Designing a minibinder against a TPM domain-containing protein

An arginine stands just beyond an exposed β-strand in the target, a TPM domain-containing protein from Pseudomonadota, offering a binder its backbone, its long aliphatic stem and its charge.

Target sequence: MRDRLIRLLRHCWLDEDDARRALGPVALERIEQRVRASEAAHSGEIRVCVEAGLPLGYLWRNVDAHDRALSLFGKLRVWDTEHNNGVLIYLLLADHRIEIVADRGLTRHVDAAGWQAIVDGMGAAFRERRFEDGLHAAIDAVDAVLREHFPAAPGGGNPNELPDTPVLR

Starting 65-residue minibinder: SERRAKRLKIAFEMVFNPDITSEVFKEKISDIYDVPEEERDFLLIKFFKTDYPDDVSVFSRKWKQ

The predicted pose of the binder on its target:
Amino acid sequence: MRDRLIRLLRHCWLDEDDARRALGPVALERIEQRVRASEAAHSGEIRVCVEAGLPLGYLWRNVDAHDRALSLFGKLRVWDTEHNNGVLIYLLLADHRIEIVADRGLTRHVDAAGWQAIVDGMGAAFRERRFEDGLHAAIDAVDAVLREHFPAAPGGGNPNELPDTPVLR
Amino acid sequence: SERRAKRLKIAFEMVFNPDITSEVFKEKISDIYDVPEEERDFLLIKFFKTDYPDDVSVFSRKWKQ
């Protein structure tokens, strides 16, 4: 009972969270520009989603960051790529959770330890309050994988029509 | 008949082209978008956790207590 109330209050009262202050509109615009620049060089999809907290209906059903990341991977159509090479980087700030969802086209090239190293690197940066730097480093690591294994065709763009804008709720 | 030949070709291609299962996956997930939005999120969670648990991988970290 008390633990649920505390979690509910965290999801409602994030104005004092260091990550939320660091990941404001200007920082997210820089992240968007980095994702857009990456996608010019490869045929994959990188999607970044930052949520301050979950809607109350999801909290009531005990949905966690893992489940939310899966629903967002589906809803944002990150699965909808020709080579199954989409990645979602999801942050749930109220619960201090990082989730990376990688499609099977990418996990064929980078094993679980490689992906976990990216997530662990983000965690280390976030513990030092370097939220934007941690996101940029994760995007750079994913970009390197995508450029190596799924380079864009000469003069071609990304065939996906999905928006690249980071989602802040 | 031609329908039987088509099914045999699809089965053969599934053995030699693992991306065929990806097309079935994408067809199935597209059906979820016909569902009203209020139910859609939970069906997507079920889809990736239960129905097709091997199609994506999730890597997690909590950075603060």
């Amino acid at each position: 009972m008390r633990d649920r109330l505390i979690r509910l209050l965290r999801h409602c009262w994030l104005d004092e969270d260091d990550a939320r202050r660091a990941l404001g509109p200007v920082a997210l615009e820089r992240i968007e520009q980095r994702v857009r620049a990456s996608e010019a060089a490869h045929s994959g999809e990188i999607r970044v989603c930052v949520e301050a907290g979950l809607p109350l209906g999801y909290l009531w059903r005990n949905v966690d960051a893992h489940d939310r990341a899966l629903s967002l991977f589906g809803k944002l159509r990150v699965w909808d790529t020709e080579h199954n090479n989409g990645v979602l980087i999801y942050l749930l700030l109220a619960d201090h959770r990082i989730e990376i969802v990688a499609d099977r086209g990418l996990t064929r090239h980078v094993d679980a330890a490689g992906w976990q190293a990216i997530v662990d690197g983000m965690g280390a940066a976030f513990r030092e309050r370097r939220f934007e730097d941690g996101l940029h480093a994760a995007i750079d690591a994913v970009d390197a994988v995508l450029r190596e294994h799924f380079p864009a065709a000469p003069g071609g763009g990304n065939p996906n029509e999905l928006p690249d804008t980071p989602v802040l709720r | 008949s031609e329908r039987r030949a088509k099914r045999l070709k699809i089965a053969f291609e599934m053995v030699f082209n693992p991306d065929i299962t990806s097309e079935v996956f994408k067809e199935k997930i597209s059906d979820i978008y016909d569902v009203p939005e209020e139910e859609r999120d939970f069906l997507l969670i079920k889809f990736f956790k239960t129905d097709y648990p091997d199609d994506v991988s999730v890597f997690s970290r909590k950075w603060k207590q």

Every structure and outcome here is computed by a structure prediction model; none comes from an assay.

The arginine is target R104. The starting binder pairs its only strand with target H96 to A102, lays helix 3 across target H66 to K75, and rests helix 2 against target W79. Each variant makes one or more swaps in the incumbent, the best binder so far, and is compared with it.

1. Y33→H with W63→L is predicted to weaken binding greatly. In the incumbent, loop residue Y33 lies against target R77 and W79, while W63 fills a pocket lined by target L93, I98, F126 and F131. The variant cannot be placed reliably. Leucine may underfill the pocket, but either swap could be responsible.

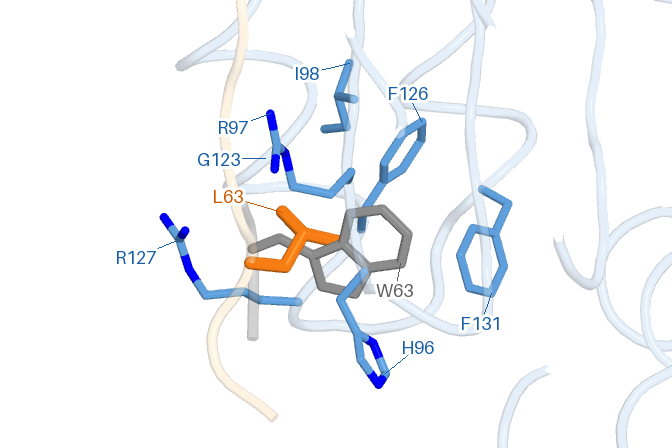
W63→L among target H96, I98, F126 and F131, with the old side chain gray, the new one orange and target residues blue. Each close-up shows one of several predicted models, with close polar atoms joined by dashes; a bond that most other predictions lack is treated as absent in the text.

2. K26→I, S57→E and V58→M give a much lower predicted affinity. The helix 2 lysine hydrogen-bonds to target T81 and N84; in the strand, the serine pairs with target A102 and the valine sits against target H66, L70 and V101. The model finds no dependable arrangement for the variant, so lost hydrogen bonds or crowding by methionine remain conjectures.

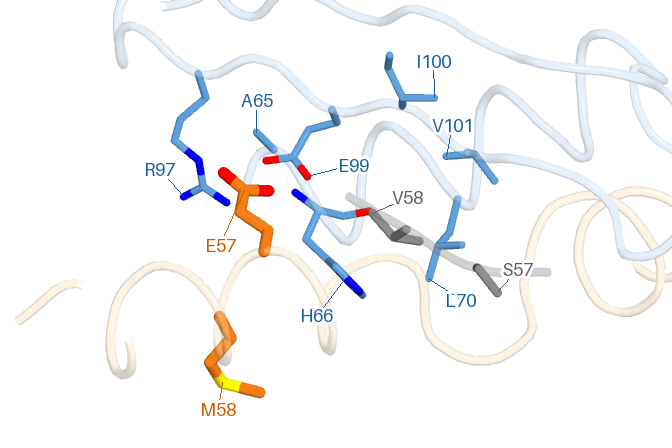
V58→M and S57→E near target H66, L70 and V101, with the variant laid onto the incumbent's pose.

3. With S22→E, L44→Y and V56→N, the design is expected to be a far weaker binder. Serine's hydrogen bond to target R104 goes, as does the packing of leucine on target S71, G74 and K75 and of valine on target F73 and V101. The binder shifts, and no replacement holds a lasting contact. Tyrosine may be too bulky, or asparagine too polar.

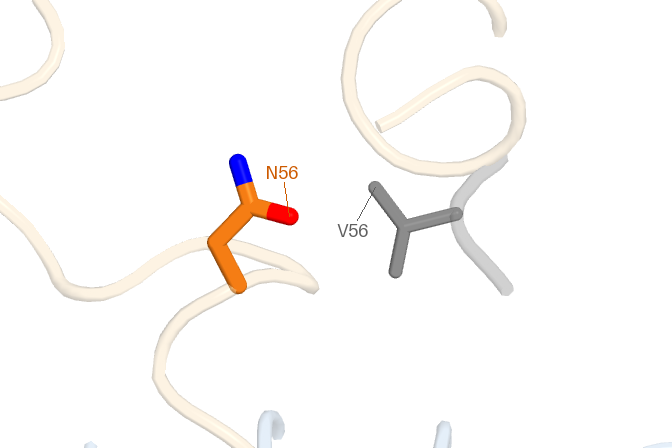
V56→N, with the old binder laid onto the new pose and no target residue near enough to draw.

4. S22→D alone is predicted to weaken binding. This helix 2 position gives up its hydrogen bond to target R104 and only grazes target W60. The binder moves, taking its K26 and I29 off target W79. Although aspartate could in principle pair with arginine, here it seems to unsettle the helix's placement.

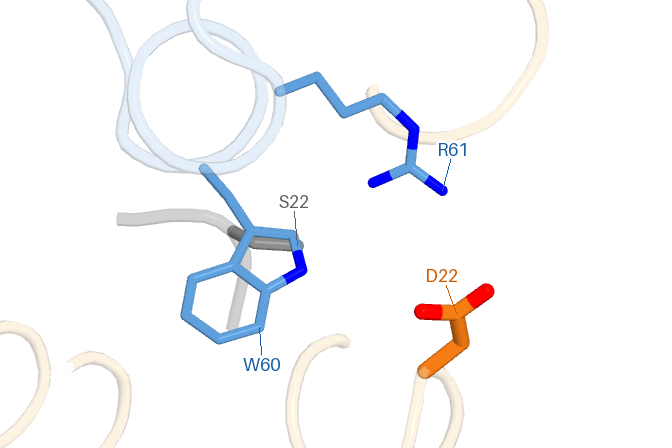
S22→D near target W60 and R61, with the old binder laid onto the new pose.

5. D55→L raises predicted affinity and is carried forward. In the loop before the strand, leucine keeps the backbone hydrogen bond and packing with target R104 but surrenders the salt bridge. That charge pair appears dispensable, perhaps because leucine suits the arginine's stem. Elsewhere, binder K26 trades a hydrogen bond to target T81 for a salt bridge with target D80.

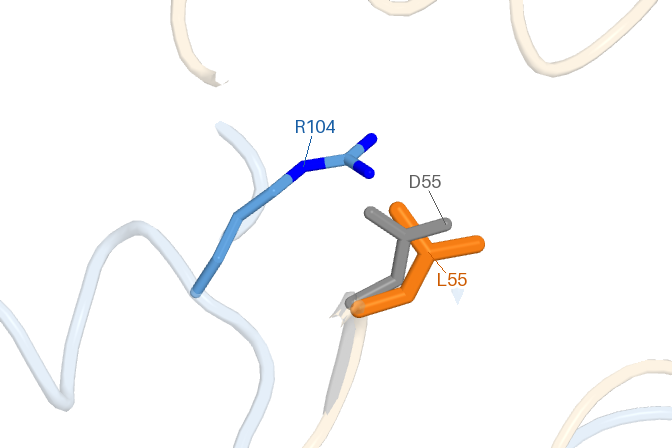
D55→L beside target R104.

6. F25→I, F59→W and K62→N are together predicted to strengthen binding, and all three enter the incumbent. Binder position 25, in helix 2, lets go of target W79. In the strand, tryptophan covers target T107, A112 and W115 as phenylalanine did, while asparagine adds a hydrogen bond to the backbone of target D95. That bond may help, but its contribution is not isolated.

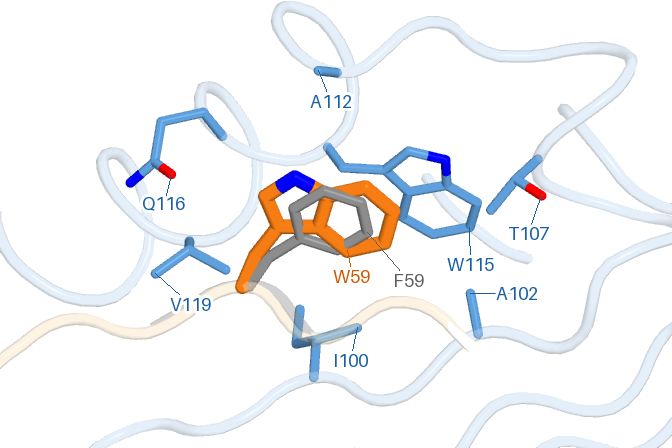
F59→W beside target I100, T107, A112 and W115.

7. Y33→Q with F48→D is far less likely to bind, by the model. Tyrosine's hydrogen bond to target G74 disappears, along with phenylalanine's packing from helix 3 onto target L70, F73 and G74. The binder repositions with neither new residue engaged. A carboxylate is probably ill suited to that nonpolar patch, though the glutamine may share the blame.

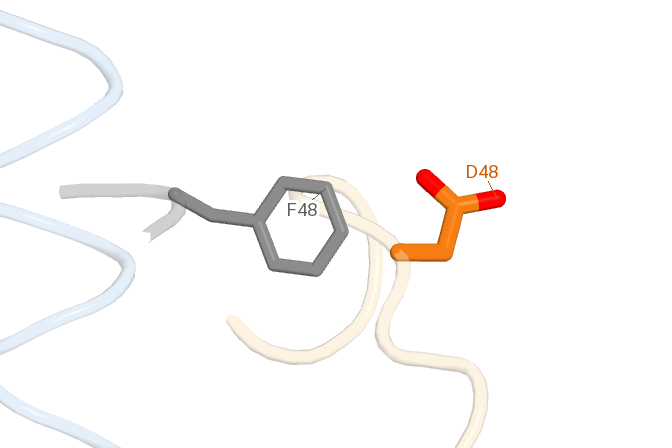
F48→D, with the old binder laid onto the new pose and no target residue within drawing range.

8. I20→L, W59→F and R61→K leave predicted affinity about level, so the incumbent stays. Binder loop position 20 has no regular partner before or after. Phenylalanine still meets target A112 and W115, and lysine preserves both the packing on target I98 and V119 and the salt bridge to target D120. These strand positions seem to tolerate similar side chains, which suggests that tryptophan was not essential to the gain in variant 6.

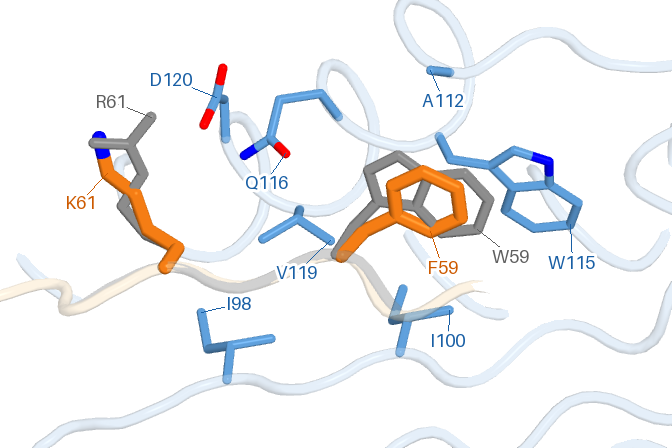
W59→F and R61→K with target I98, A112, W115, V119 and D120.

9. Y33→D, W59→F and K64→E are expected to make a weaker binder. Phenylalanine retains tryptophan's contacts, and glutamate, near the C-terminus, leans on target H96 as lysine did. Aspartate, however, loses tyrosine's hold on target G74, K75 and R77, making it the likeliest cause. Binder S22 also parts from target R104.

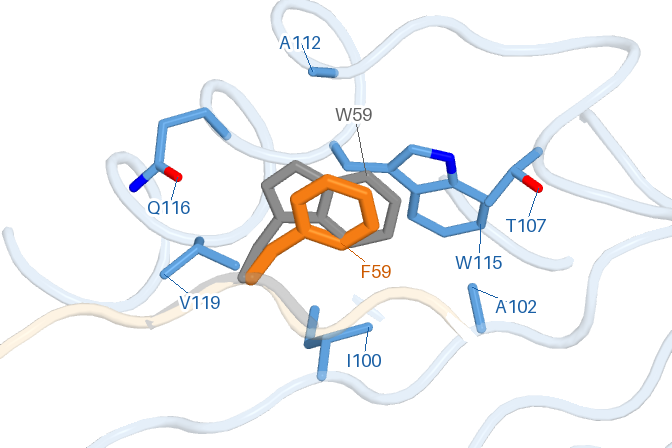
W59→F beside target I100, T107, A112 and W115.

10. S22→D with Y33→E is more likely to bind, by the model, and becomes the incumbent. Aspartate hydrogen-bonds to target W60, while glutamate settles against target P55 and L56 and hydrogen-bonds to the backbone of target L56 and G57. Helix 2 leaves target W79, and binder R4, in helix 1, engages target W13 and D15. Since S22→D alone lowered predicted affinity in an earlier background, the gain plausibly depends on the glutamate or the intervening swaps supporting this new arrangement.

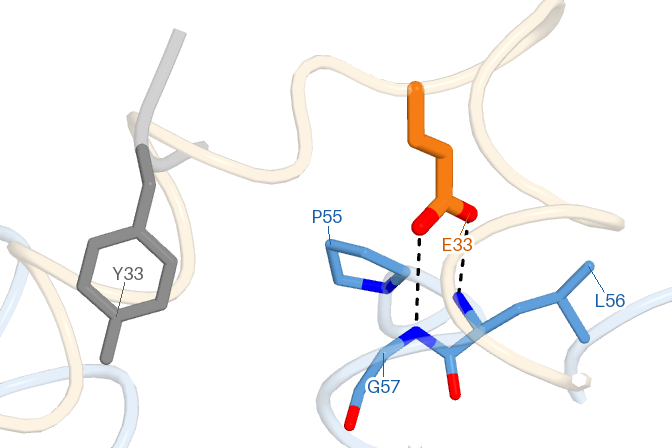
Y33→E with target P55, L56 and G57, the old binder laid onto the new pose.

11. R61→K makes little difference to predicted binding and is not kept. Lysine reproduces arginine's strand pairing with target I98, packing on target V119 and salt bridge with target D120. It also avoids a close approach to the like-charged target R127, with no evident benefit. Either long, positive side chain seems to serve.

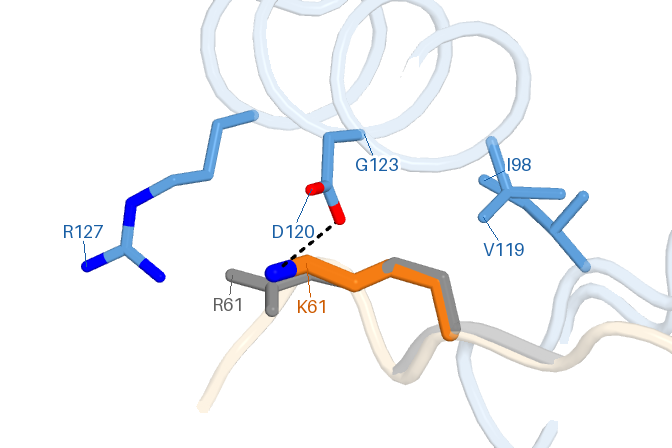
R61→K among target I98, V119, D120 and R127.

12. After R7→K, E38→I and K64→E, predicted affinity is essentially unchanged, and the incumbent stands. In helix 1, lysine stays against target C12 and L56 but lacks arginine's hydrogen bonds to the backbone of target H11 and L54. In helix 3, isoleucine rests on target G57 and Y58, which glutamate only brushed. Binder position 64 still touches target H96. Small gains and losses may cancel, or each swap may be neutral.

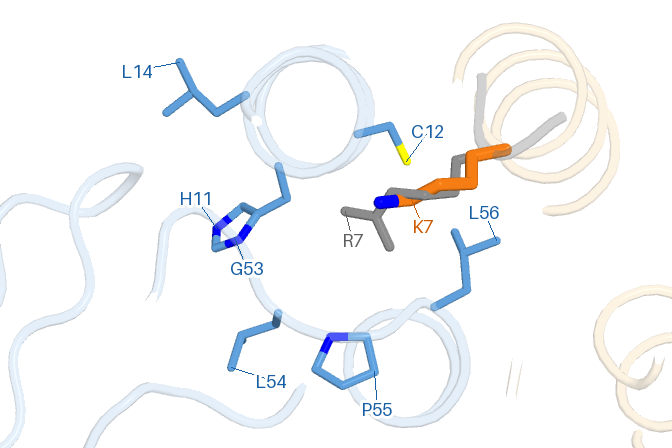
R7→K near target H11, C12, L54 and L56.

13. R4→I, R7→K and L8→I, all in helix 1, lower predicted affinity. The original residues hold target L9, C12, W13, D15 and L56, whereas none of the replacements stays in contact. Binder F12 also leaves target L5 and L9, and binder K26 returns to target W79. As R7→K was tolerated in variant 12, the isoleucines are the stronger suspects.

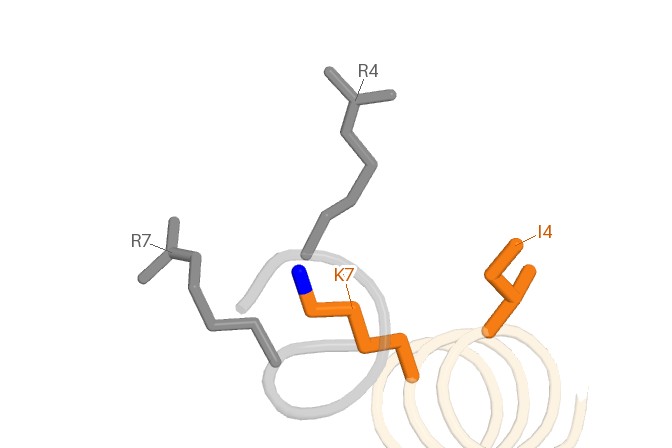
R7→K and R4→I, with the old binder laid onto the new pose and no target residue close enough to show.

14. E37→V with L55→Y is predicted to weaken binding sharply. The helix 3 glutamate forms a salt bridge with target K75; valine instead lies against target P55, G57 and Y58, and binder F42 loses target Y58. Tyrosine keeps leucine's contacts with target R104 and adds a hydrogen bond. The contacts thus point toward the valine, although a cost from tyrosine's bulk cannot be excluded.

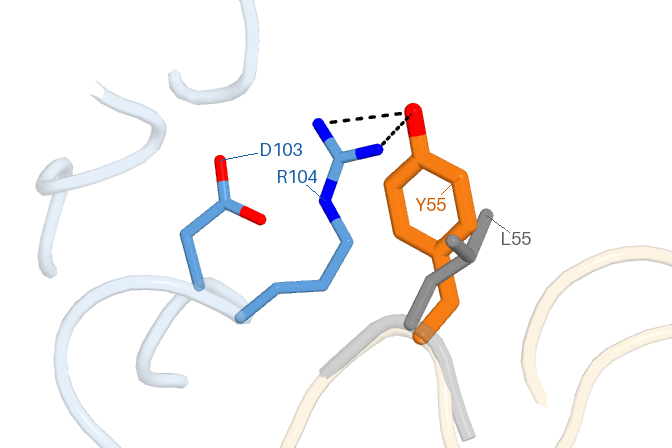
L55→Y beside target D103 and R104.

15. The variant carrying R7→V, L8→F and E37→D is expected to be a much weaker binder. Valine touches target C12 and W13 but cannot supply arginine's hydrogen bonds. Phenylalanine fails to take leucine's place on target L9, C12 and W13, and aspartate, perhaps too short, loses the salt bridge to target K75. Any of these losses could contribute.

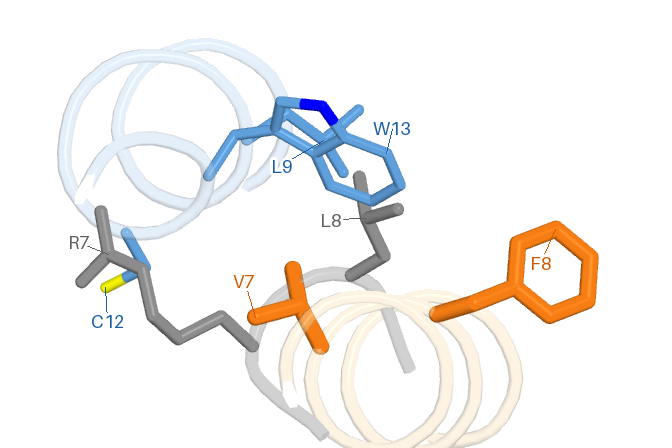
R7→V and L8→F near target L9, C12 and W13, with the old binder laid onto the new pose.

16. E33→I with Q65→A gives a far lower predicted affinity. The binder's last residue only skims target R127 in either form. Isoleucine, whose side chain cannot hydrogen-bond to target L56 and G57, lies against target R77 and W79 instead. Binder K26 returns to target W79, and binder R4 releases target W13 and D15. This reversal suggests that the glutamate sustains the arrangement that engages helix 1.

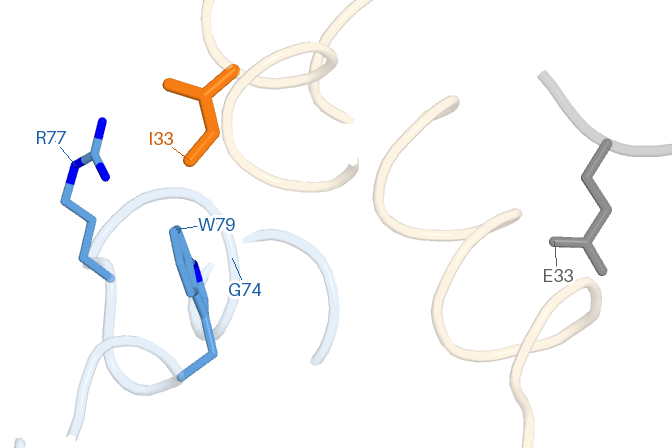
E33→I near target G74, R77 and W79, with the old binder laid onto the new pose.

The best design overall is variant 10, predicted to bind far more strongly than the starting design. It carries S22→D, F25→I, Y33→E, D55→L, F59→W and K62→N, and its interface is modelled with confidence.

Final sequence: SERRAKRLKIAFEMVFNPDITDEVIKEKISDIEDVPEEERDFLLIKFFKTDYPDLVSVWSRNWKQ

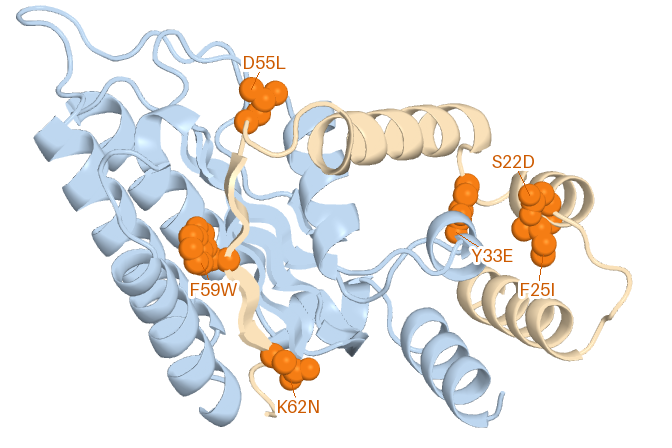
The whole final complex, with the target pale blue, the binder pale orange and side chains that differ from the start as orange spheres.

The predictions favor a binder that pairs a strand with the target's exposed edge. Along this stretch, they favor leucine at binder position 55 against target R104, valines at 56 and 58, either phenylalanine or tryptophan at 59, arginine or lysine at 61 facing target D120, and tryptophan at 63 in the hydrophobic pocket. In helix 3, they favor nonpolar L44 and F48, with E37 and D41 paired to target K75. On the remaining face, binder E33 bonds to the backbone of target L56 and G57, binder D22 meets target W60, and helix 1 presents R4, L8 and a long basic residue at 7 to the region around target C12 and W13.

The predictions disfavor polar replacements at binder positions 48 and 56, a smaller residue at 63, extra bulk at 44, shorter side chains at 4 and 37, isoleucine at 33, and aspartate at 22 on its own. Most of these preferences rest on swaps made together, so they are firmer for groups of positions than for any single residue.